# Mutating a helical minibinder against TusC

A binder for this site on TusC, a sulfurtransferase complex subunit from Alteromonadaceae, faces a mixed surface. Aromatic and aliphatic side chains lie among acids, bases and amides. Covering the nonpolar groups is favorable, but polar groups that lose their water need new partners.

Target sequence: MATLLIRQTHSPYDSSDASEGLDFALGATNFGHNVIVLFSGRGVLQLLNNQAPPAGTKNHAKRLNLLPLYDIEKCYVCSRSLTDFFPAALSDPTLLMNVVKPIETKEIASLLSQVDHVVTF

Starting binder, 70 residues: SLEFLLPFAENPETLLELFESQEPQRKERIKRVGKKIGFTEEELEEEISQMEKINRKFLKRLLDIRRRRQ

Predicted structure:
């Protein structure tokens, strides 16, 4: 058993990276690995509560609620990235989905030193 | 690239066996809790089916990569 950290660094719906990262994270838990998800950079935009997906696409934000059902309870969002890319969420926390917990740069560095592999999407 | 997953799949057959032994209990929990948080039964069945396909594809890919490294 190994611990994987999945970094989500892309906005939703602009490309397949966000959905592929989610698929990978959910699927990896079925192999008995521990999975942690970290949203950073433009990936924090995936966390906008109450999204309206483009026509013909799955609701990515709704799918993020699957994470705890797949035993992924350690879901983090980089606080620096919120400041840089989603500052409205700092003023109005209801804009941010509640499946994630904000995490500071020092805590991220500690987390990265503890995981076995980092996979970035 | 899936090659970074090789350390996690030291024995892919054992991983498949572990996955299958736990799958019914996980499916039931996902359906029960998923309905409480706003998913329909149909949506949950589709997610479970999609993840099963993805997991078998990943396992098959890991076995191919491991075989080529021998």
């Amino acid at each position: 058993m190994a611990t994987l950290l999945i970094r989500q660094t892309h906005s939703p719906y602009d490309s397949s990276d966000a959905s592929e990262g989610l698929d990978f994270a959910l699927g990896a838990t079925n192999f008995g690995h521990n999975v942690i998800v970290l949203f950073s950079g433009r990936g924090v935009l995936q966390l906008l509560n109450n999204q309206a997906p483009p026509a013909g696409t799955k609701n990515h934000a709704k799918r993020l609620n699957l994470l705890p059902l797949y035993d992924i309870e350690k879901c983090y969002v980089c606080s620096r990235s919120l400041t840089d890319f989603f500052p409205a969420a700092l003023s109005d926390p209801t804009l941010l989905m509640n499946v994630v917990k904000p995490i500071e740069t020092k805590e991220i560095a500690s987390l990265l030193s503890q995981v076995d592999h980092v996979v970035t999407f | 690239s899936l090659e970074f997953l090789l350390p996690f799949a030291e024995n892919p057959e054992t991983l498949l066996e572990l996955f299958e032994s736990q799958e019914p209990q996980r499916k039931e929990r996902i359906k029960r809790v998923g309905k409480k948080i706003g998913f329909t039964e149909e949506e949950l069945e589709e997610e479970i089916s999609q993840m099963e396909k993805i997991n078998r594809k990943f396992l098959k890919r890991l076995l191919d990569i491991r075989r080529r490294r021998q």

Binder helix 1 places Phe4, Phe8 and Leu15 against target Phe24, His33 and Phe31, respectively, while its Arg26 and Arg29 pair with target Asp71. Loop residue Phe39 rests on target Lys62 and Leu66, and helix 2 adds salt bridges, hydrogen bonds and further packing.

All structures and outcomes here are computed, and none has been tested experimentally. Each mutant is made from the running best and compared with it, and all mutations are in the binder.

## Arg29 to Lys, Glu47 to Phe and Met51 to Leu

Predicted affinity after these three mutations stands below that of the running best, here the starting design. Originally, Arg29 and Glu47 form salt bridges with target Asp71 and Arg63, and Met51 touches target Leu26 and Tyr70. The mutant cannot be placed reliably, so its contacts offer no explanation. It is set aside.

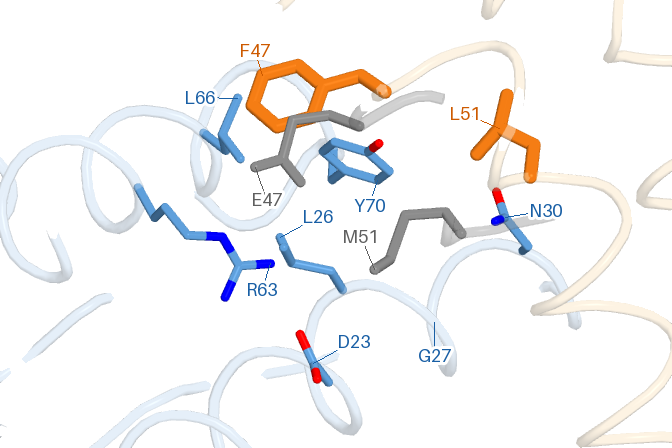
Glu47 to Phe and Met51 to Leu, overlaid on the earlier pose, with old side chains gray, new ones orange and target residues, including Leu26, Arg63 and Tyr70, blue. In every panel, a dashed line is a polar contact in that particular model; only those that persist from model to model count as bonds in the text.

## Leu2 to Met, Pro12 to Val and Phe58 to Tyr

Together, these mutations are predicted to improve binding greatly. Tyr58 lies against target Phe24 and Phe31, as phenylalanine does, and neither Met2 nor Val12 makes a lasting contact. Binder Phe19 gains target Phe31, while binder Ile30 loses target Leu69. Removing a proline may steady helix 1, but no single mutation can be credited. All three are carried forward.

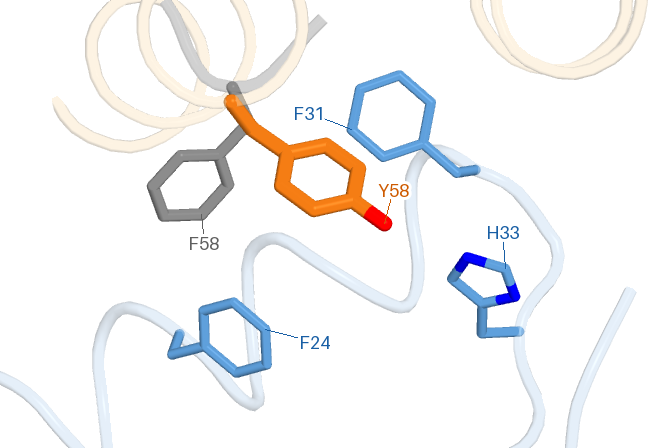
Phe58 to Tyr beside target Phe24, Phe31 and His33.

## Arg29 to Ser

For the Arg29 to Ser mutant, computed affinity declines. Arginine pairs with target Asp71 and hydrogen-bonds to the backbone of target Leu69. Serine does neither, presumably because it is short and uncharged. Arg29 stays.

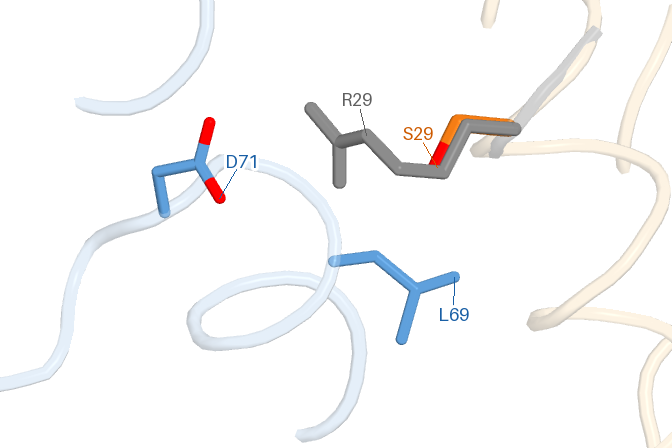
Arg29 to Ser with target Leu69 and Asp71.

## Phe4 to Tyr, Phe8 to Val and Gln50 to Met

With these mutations, the modelled binder grips the target less well. Tyr4 keeps target Val119 but loses target Phe24. Where Phe8 spans target Ala2, Leu4, His33 and His117, valine only grazes the alanine. Met50 gives up glutamine's hydrogen bonds to target Asp23 and Lys58. Any of these losses could contribute, and no mutation is kept.

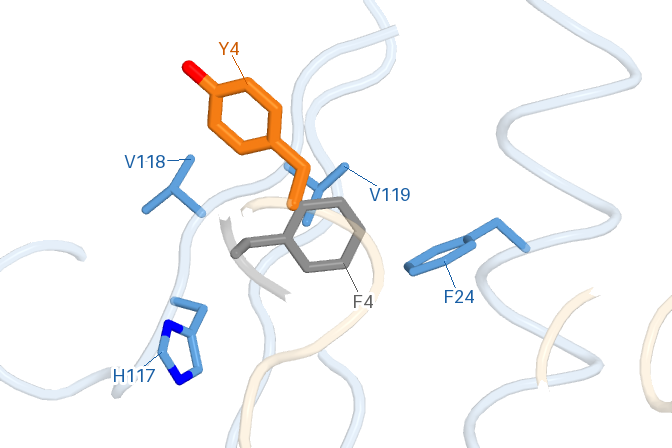
Phe4 to Tyr near target Phe24, His117 and Val119.

## Phe4 to Ser and Glu47 to Met

With this pair in place, the binder is expected to bind far worse. The mutations remove the ring that meets target Phe24 and Val119 and the charge that pairs with target Arg63. No dependable pose emerges, and the two effects cannot be separated. Both mutations are dropped.

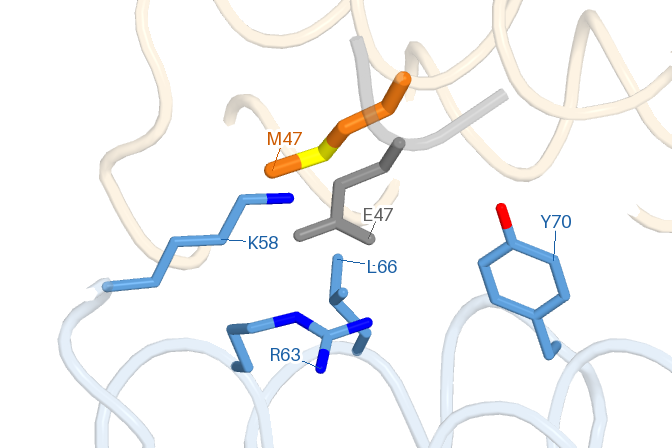
Glu47 to Met, overlaid on the earlier pose, near target Lys58, Arg63, Leu66 and Tyr70.

## Asn55 to Leu

Predicted affinity after Asn55 to Leu falls below that of the running best. Both side chains touch target Phe31, so the local contacts do not explain the decline. Elsewhere, binder Arg26 and Phe39 lose packing against target Tyr70 and Asn65, although binder Ile30 regains target Leu69. Asn55 stays.

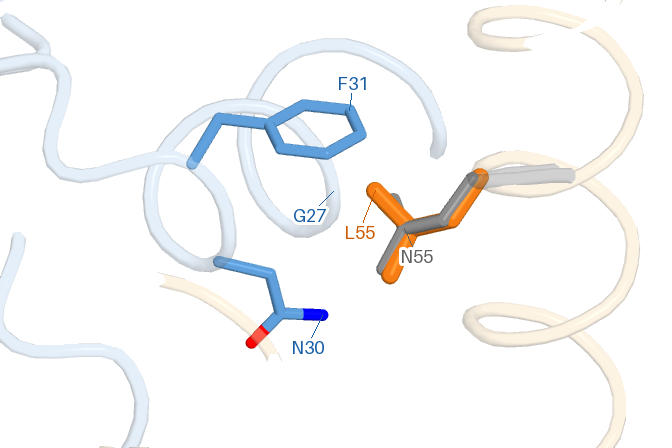
Asn55 to Leu beside target Gly27, Asn30 and Phe31.

## Phe19 to Tyr and Arg26 to Thr

These two mutations are predicted to impair binding severely. Tyr19 preserves the ring's contacts with target Asn30 and Phe31. Arg26, however, hydrogen-bonds to target Thr29, Asn30 and the Tyr70 backbone and pairs with target Asp71, whereas threonine merely brushes the asparagine. Losing this network is the likelier cause, though it is not tested alone. The pair is discarded.

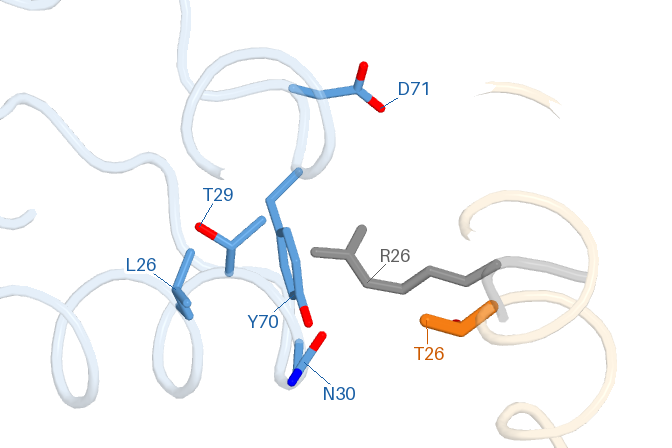
Arg26 to Thr among target Thr29, Asn30, Tyr70 and Asp71.

## Arg29 to Glu

For the Arg29 to Glu mutant, modelled affinity declines sharply. Like serine, glutamate loses the links to target Leu69 and Asp71. It also brings negative charge toward that aspartate, which may explain the larger penalty. Arginine is retained.

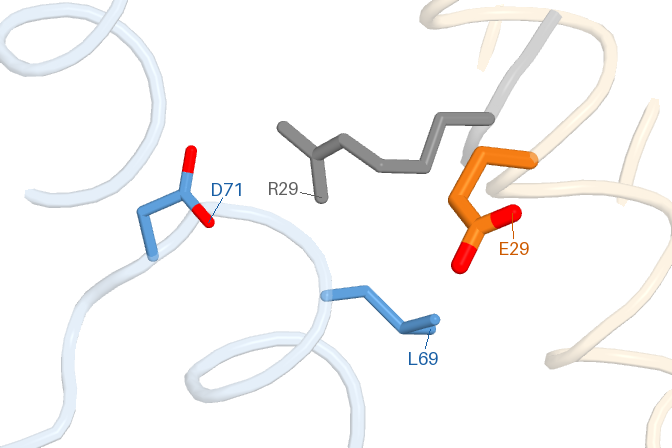
Arg29 to Glu with target Leu69 and Asp71.

## Phe19 to Tyr and Gln25 to Lys

With these mutations, the binder is predicted to grip the target better. Tyr19 still meets target Asn30 and Phe31, and position 25 has no stable partner before or after. Binder Arg29 and Ile30 gain packing against target Leu69 while other contacts lapse, so the cause is unclear. Both mutations are carried forward, and this tolerance of Tyr19 suggests that Thr26 caused the earlier loss.

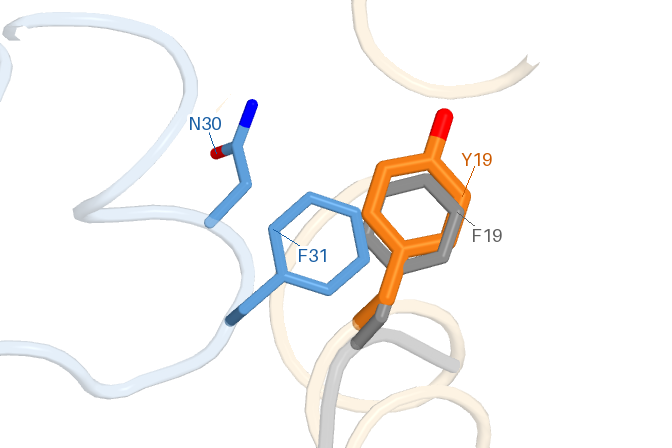
Phe19 to Tyr beside target Asn30 and Phe31.

## Gln22 to Asn

With Gln22 to Asn in place, the binder is expected to bind better. Glutamine only skims target residues 29 to 32. Asparagine, one methylene shorter, settles against target Asn30 and hydrogen-bonds to its backbone. Binder Asn55 and the Tyr19 backbone also gain hydrogen bonds to that residue, suggesting that the shorter amide allows a closer fit. Asn22 joins the running best.

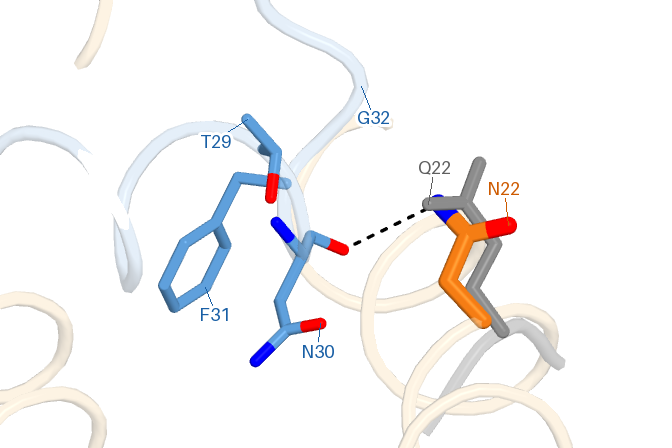
Gln22 to Asn beside target Thr29, Asn30, Phe31 and Gly32.

## Arg61 to Tyr

Computed affinity after Arg61 to Tyr stands below that of the running best. Neither residue holds a contact with the target, so the interface offers no explanation. Arg61 stays.

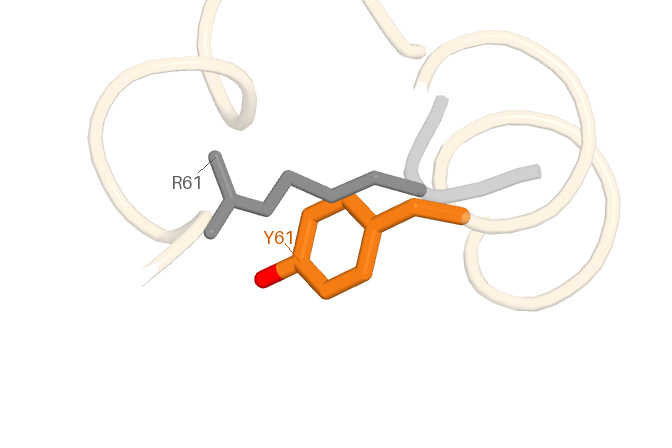
Arg61 to Tyr, with no target residue close enough to show.

## Leu16 to Pro

Leu16 to Pro is predicted to impair binding greatly. Neither residue engages the target, but proline lacks the backbone NH needed within a helix. Nearby, binder Leu18 loses target Phe31, and binder Tyr19 and Asn22 lose contacts with target Asn30, consistent with a distorted helix 1. Leucine is retained.

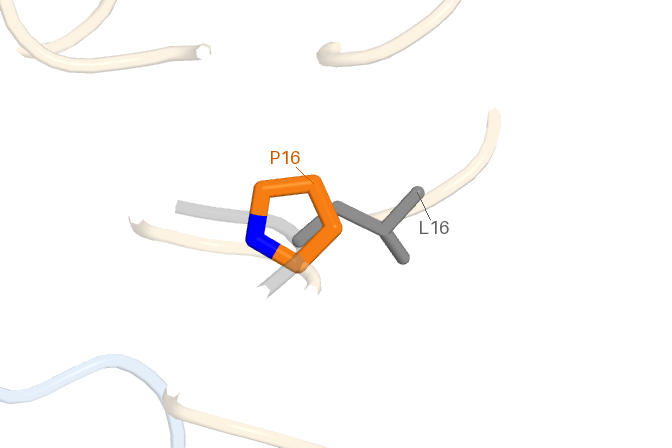
Leu16 to Pro, with no target residue near enough to draw.

## Met51 to Asn

For the Met51 to Asn mutant, predicted affinity declines. Methionine lies across target Asp23, Leu26 and Gly27. Asparagine touches target Tyr70 and hydrogen-bonds to target Asn30 and the Leu26 backbone, while binder Asn55 loses its own bond to target Asn30. The new bonds apparently fail to repay these changes and the cost of burying an amide. Met51 stays.

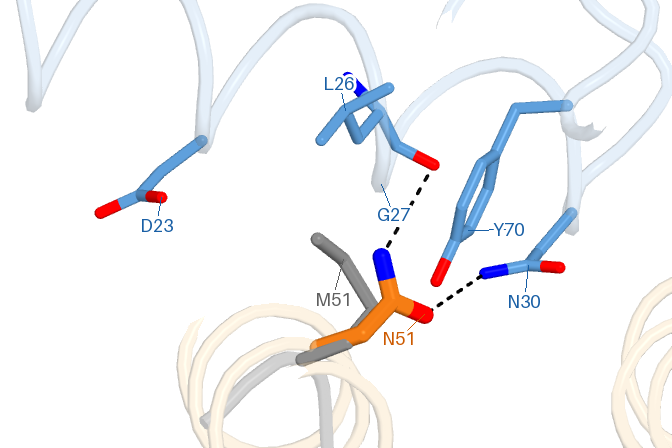
Met51 to Asn among target Asp23, Leu26, Gly27, Asn30 and Tyr70.

## Phe39 to Gly

With Phe39 to Gly, the modelled binder grips the target far worse. The packing against target Lys62 and Leu66 disappears, and binder Tyr19 and Asn22 lose hydrogen bonds to target Asn30. The ring may anchor the loop and so help position the helices, a role that flexible glycine would fill poorly. Phe39 stays.

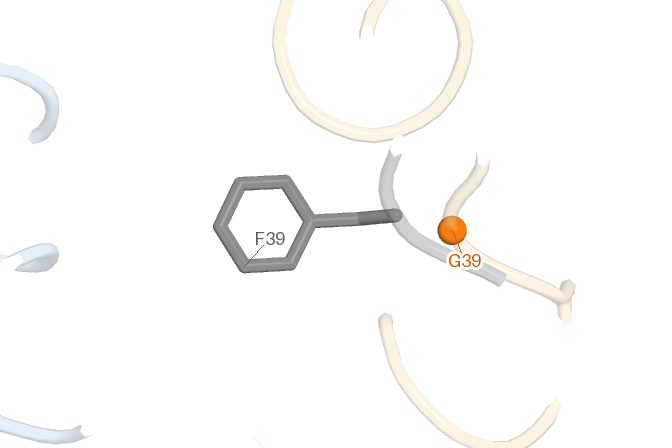
Phe39 to Gly, with the old binder overlaid on the new pose and no target residue close enough to show.

## Phe8 to His and Arg29 to Ser

With both mutations in place, the binder is expected to bind much more weakly. His8 loses the patch formed by target Ala2, Leu4, His33 and His117, and Ser29 again loses target Leu69 and Asp71. Serine alone costs less, albeit in an earlier design, so the smaller, more polar ring probably adds to the penalty. Neither is kept.

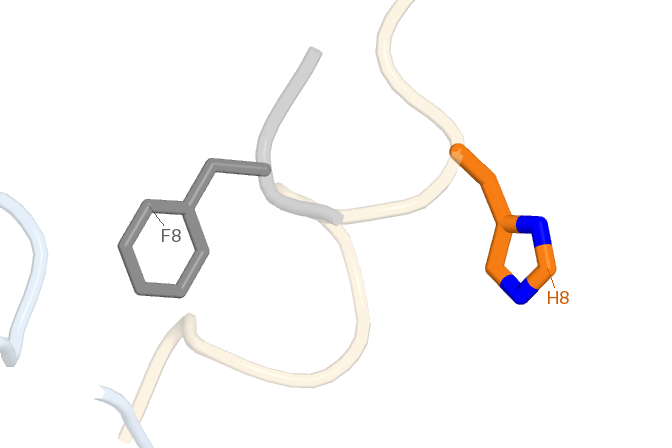
Phe8 to His, with the old binder overlaid on the new pose and no target residue near enough to draw.

## Glu47 to Lys

Predicted affinity after Glu47 to Lys stands far below that of the running best. Glutamate pairs with target Arg63 and rests against target Leu66. Lysine would replace attraction with repulsion, a reasonable explanation, although the mutant's pose is too uncertain to confirm it. Glu47 stays.

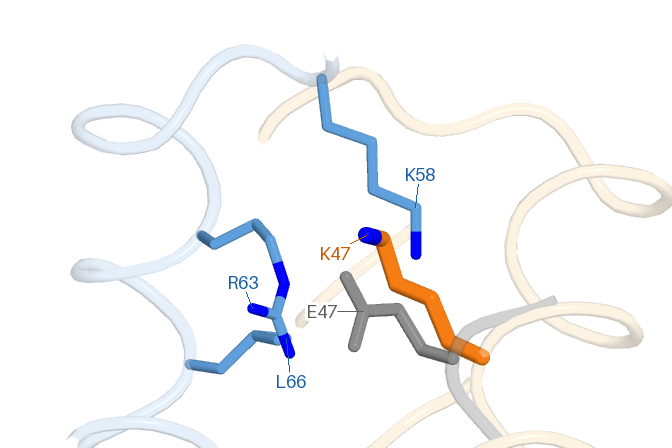
Glu47 to Lys, overlaid on the earlier pose, near target Lys58, Arg63 and Leu66.

## Arg29 to Ser and Met51 to Leu

This pair is predicted to impair binding. Ser29 forfeits arginine's contacts, while Leu51 keeps target Asp23 and Leu26 and exchanges target Gly27 for Tyr70. Binder Glu47 also comes close to the like charge of target Asp23. Serine could account for the decline, leaving leucine's effect unresolved. Both are dropped.

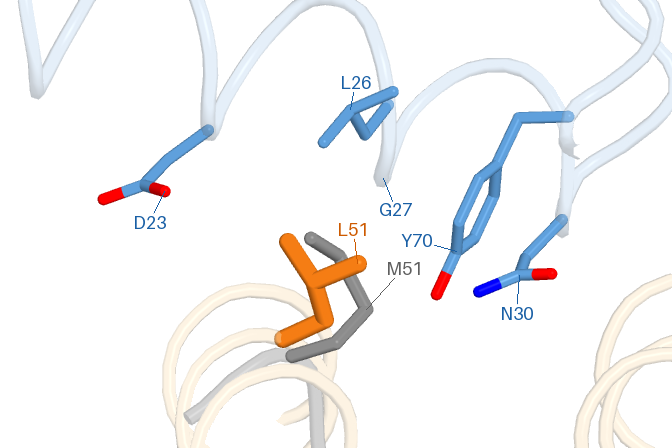
Met51 to Leu among target Asp23, Leu26, Gly27 and Tyr70.

## Arg29 to Ser and Lys53 to Ala

For this double mutant, computed affinity declines. Position 53 has no persistent target contact as lysine or alanine, so the loss of Arg29's links to target Leu69 and Asp71 is the simplest explanation. The running best is unchanged.

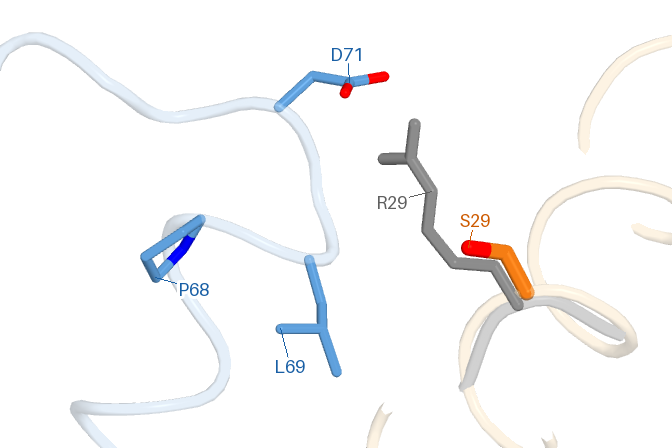
Arg29 to Ser near target Pro68, Leu69 and Asp71.

## Asn55 to Glu

With Asn55 to Glu, the binder is predicted to grip the target less well. Glutamate still hydrogen-bonds to target Asn30 and touches target Phe31, but loses the bond to the backbone of target Gly27. A carboxylate cannot donate a hydrogen bond as an amide can, and burying its charge may add a cost. Asn55 stays.

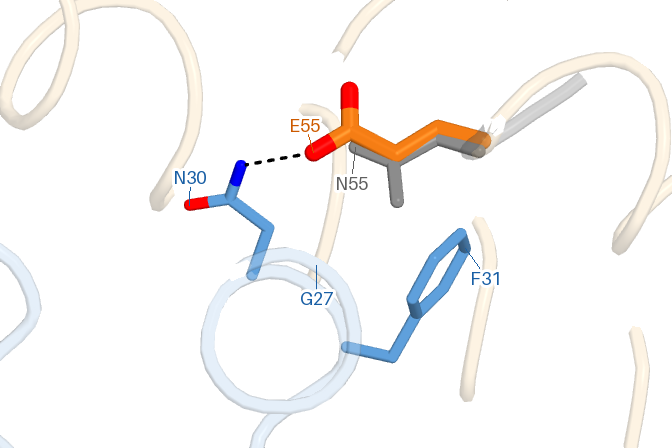
Asn55 to Glu beside target Gly27, Asn30 and Phe31.

## The resulting design

The best design overall is the one completed by Gln22 to Asn. It also carries Leu2 to Met, Pro12 to Val, Phe19 to Tyr, Gln25 to Lys and Phe58 to Tyr. Its interface is modelled with confidence, and it is predicted to bind far better than the starting design.

Final sequence: SMEFLLPFAENVETLLELYESNEPKRKERIKRVGKKIGFTEEELEEEISQMEKINRKYLKRLLDIRRRRQ

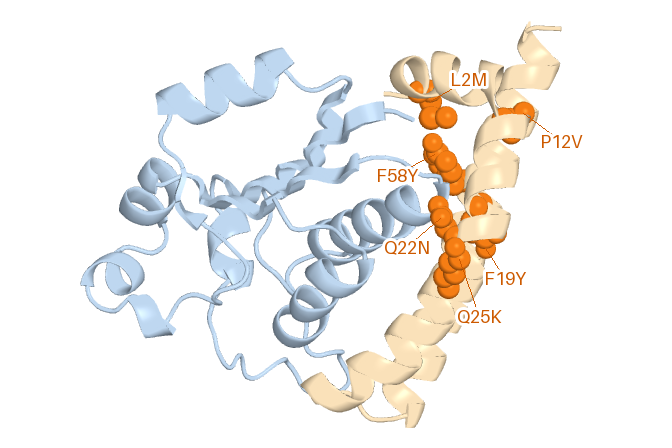
The final complex, with the target pale blue, the binder pale orange and side chains that differ from the start as orange spheres.

## What this target wants from a binder

The predictions favor complementary charges with enough reach: arginines at binder positions 26 and 29 for target Asp71, and glutamate at 47 for target Arg63. They also favor phenylalanine at binder position 39 against target Lys62 and Leu66, and at 4 and 8 over the patch that includes target Phe24, His33 and Val119. The evidence for positions 4, 8 and 26 comes only from combined mutations.

Along the target helix from Asp23 to Phe31, the favored binder supplies methionine at 51 for packing, short amides at 22 and 55 for hydrogen bonds to target Asn30, and aromatic rings at 19 and 58 against target Phe31.

The predictions argue against reversing the charge at binder position 29 or 47, shortening the arginines, shrinking the phenylalanines, exchanging methionine for asparagine at 51, or placing proline in the middle of helix 1.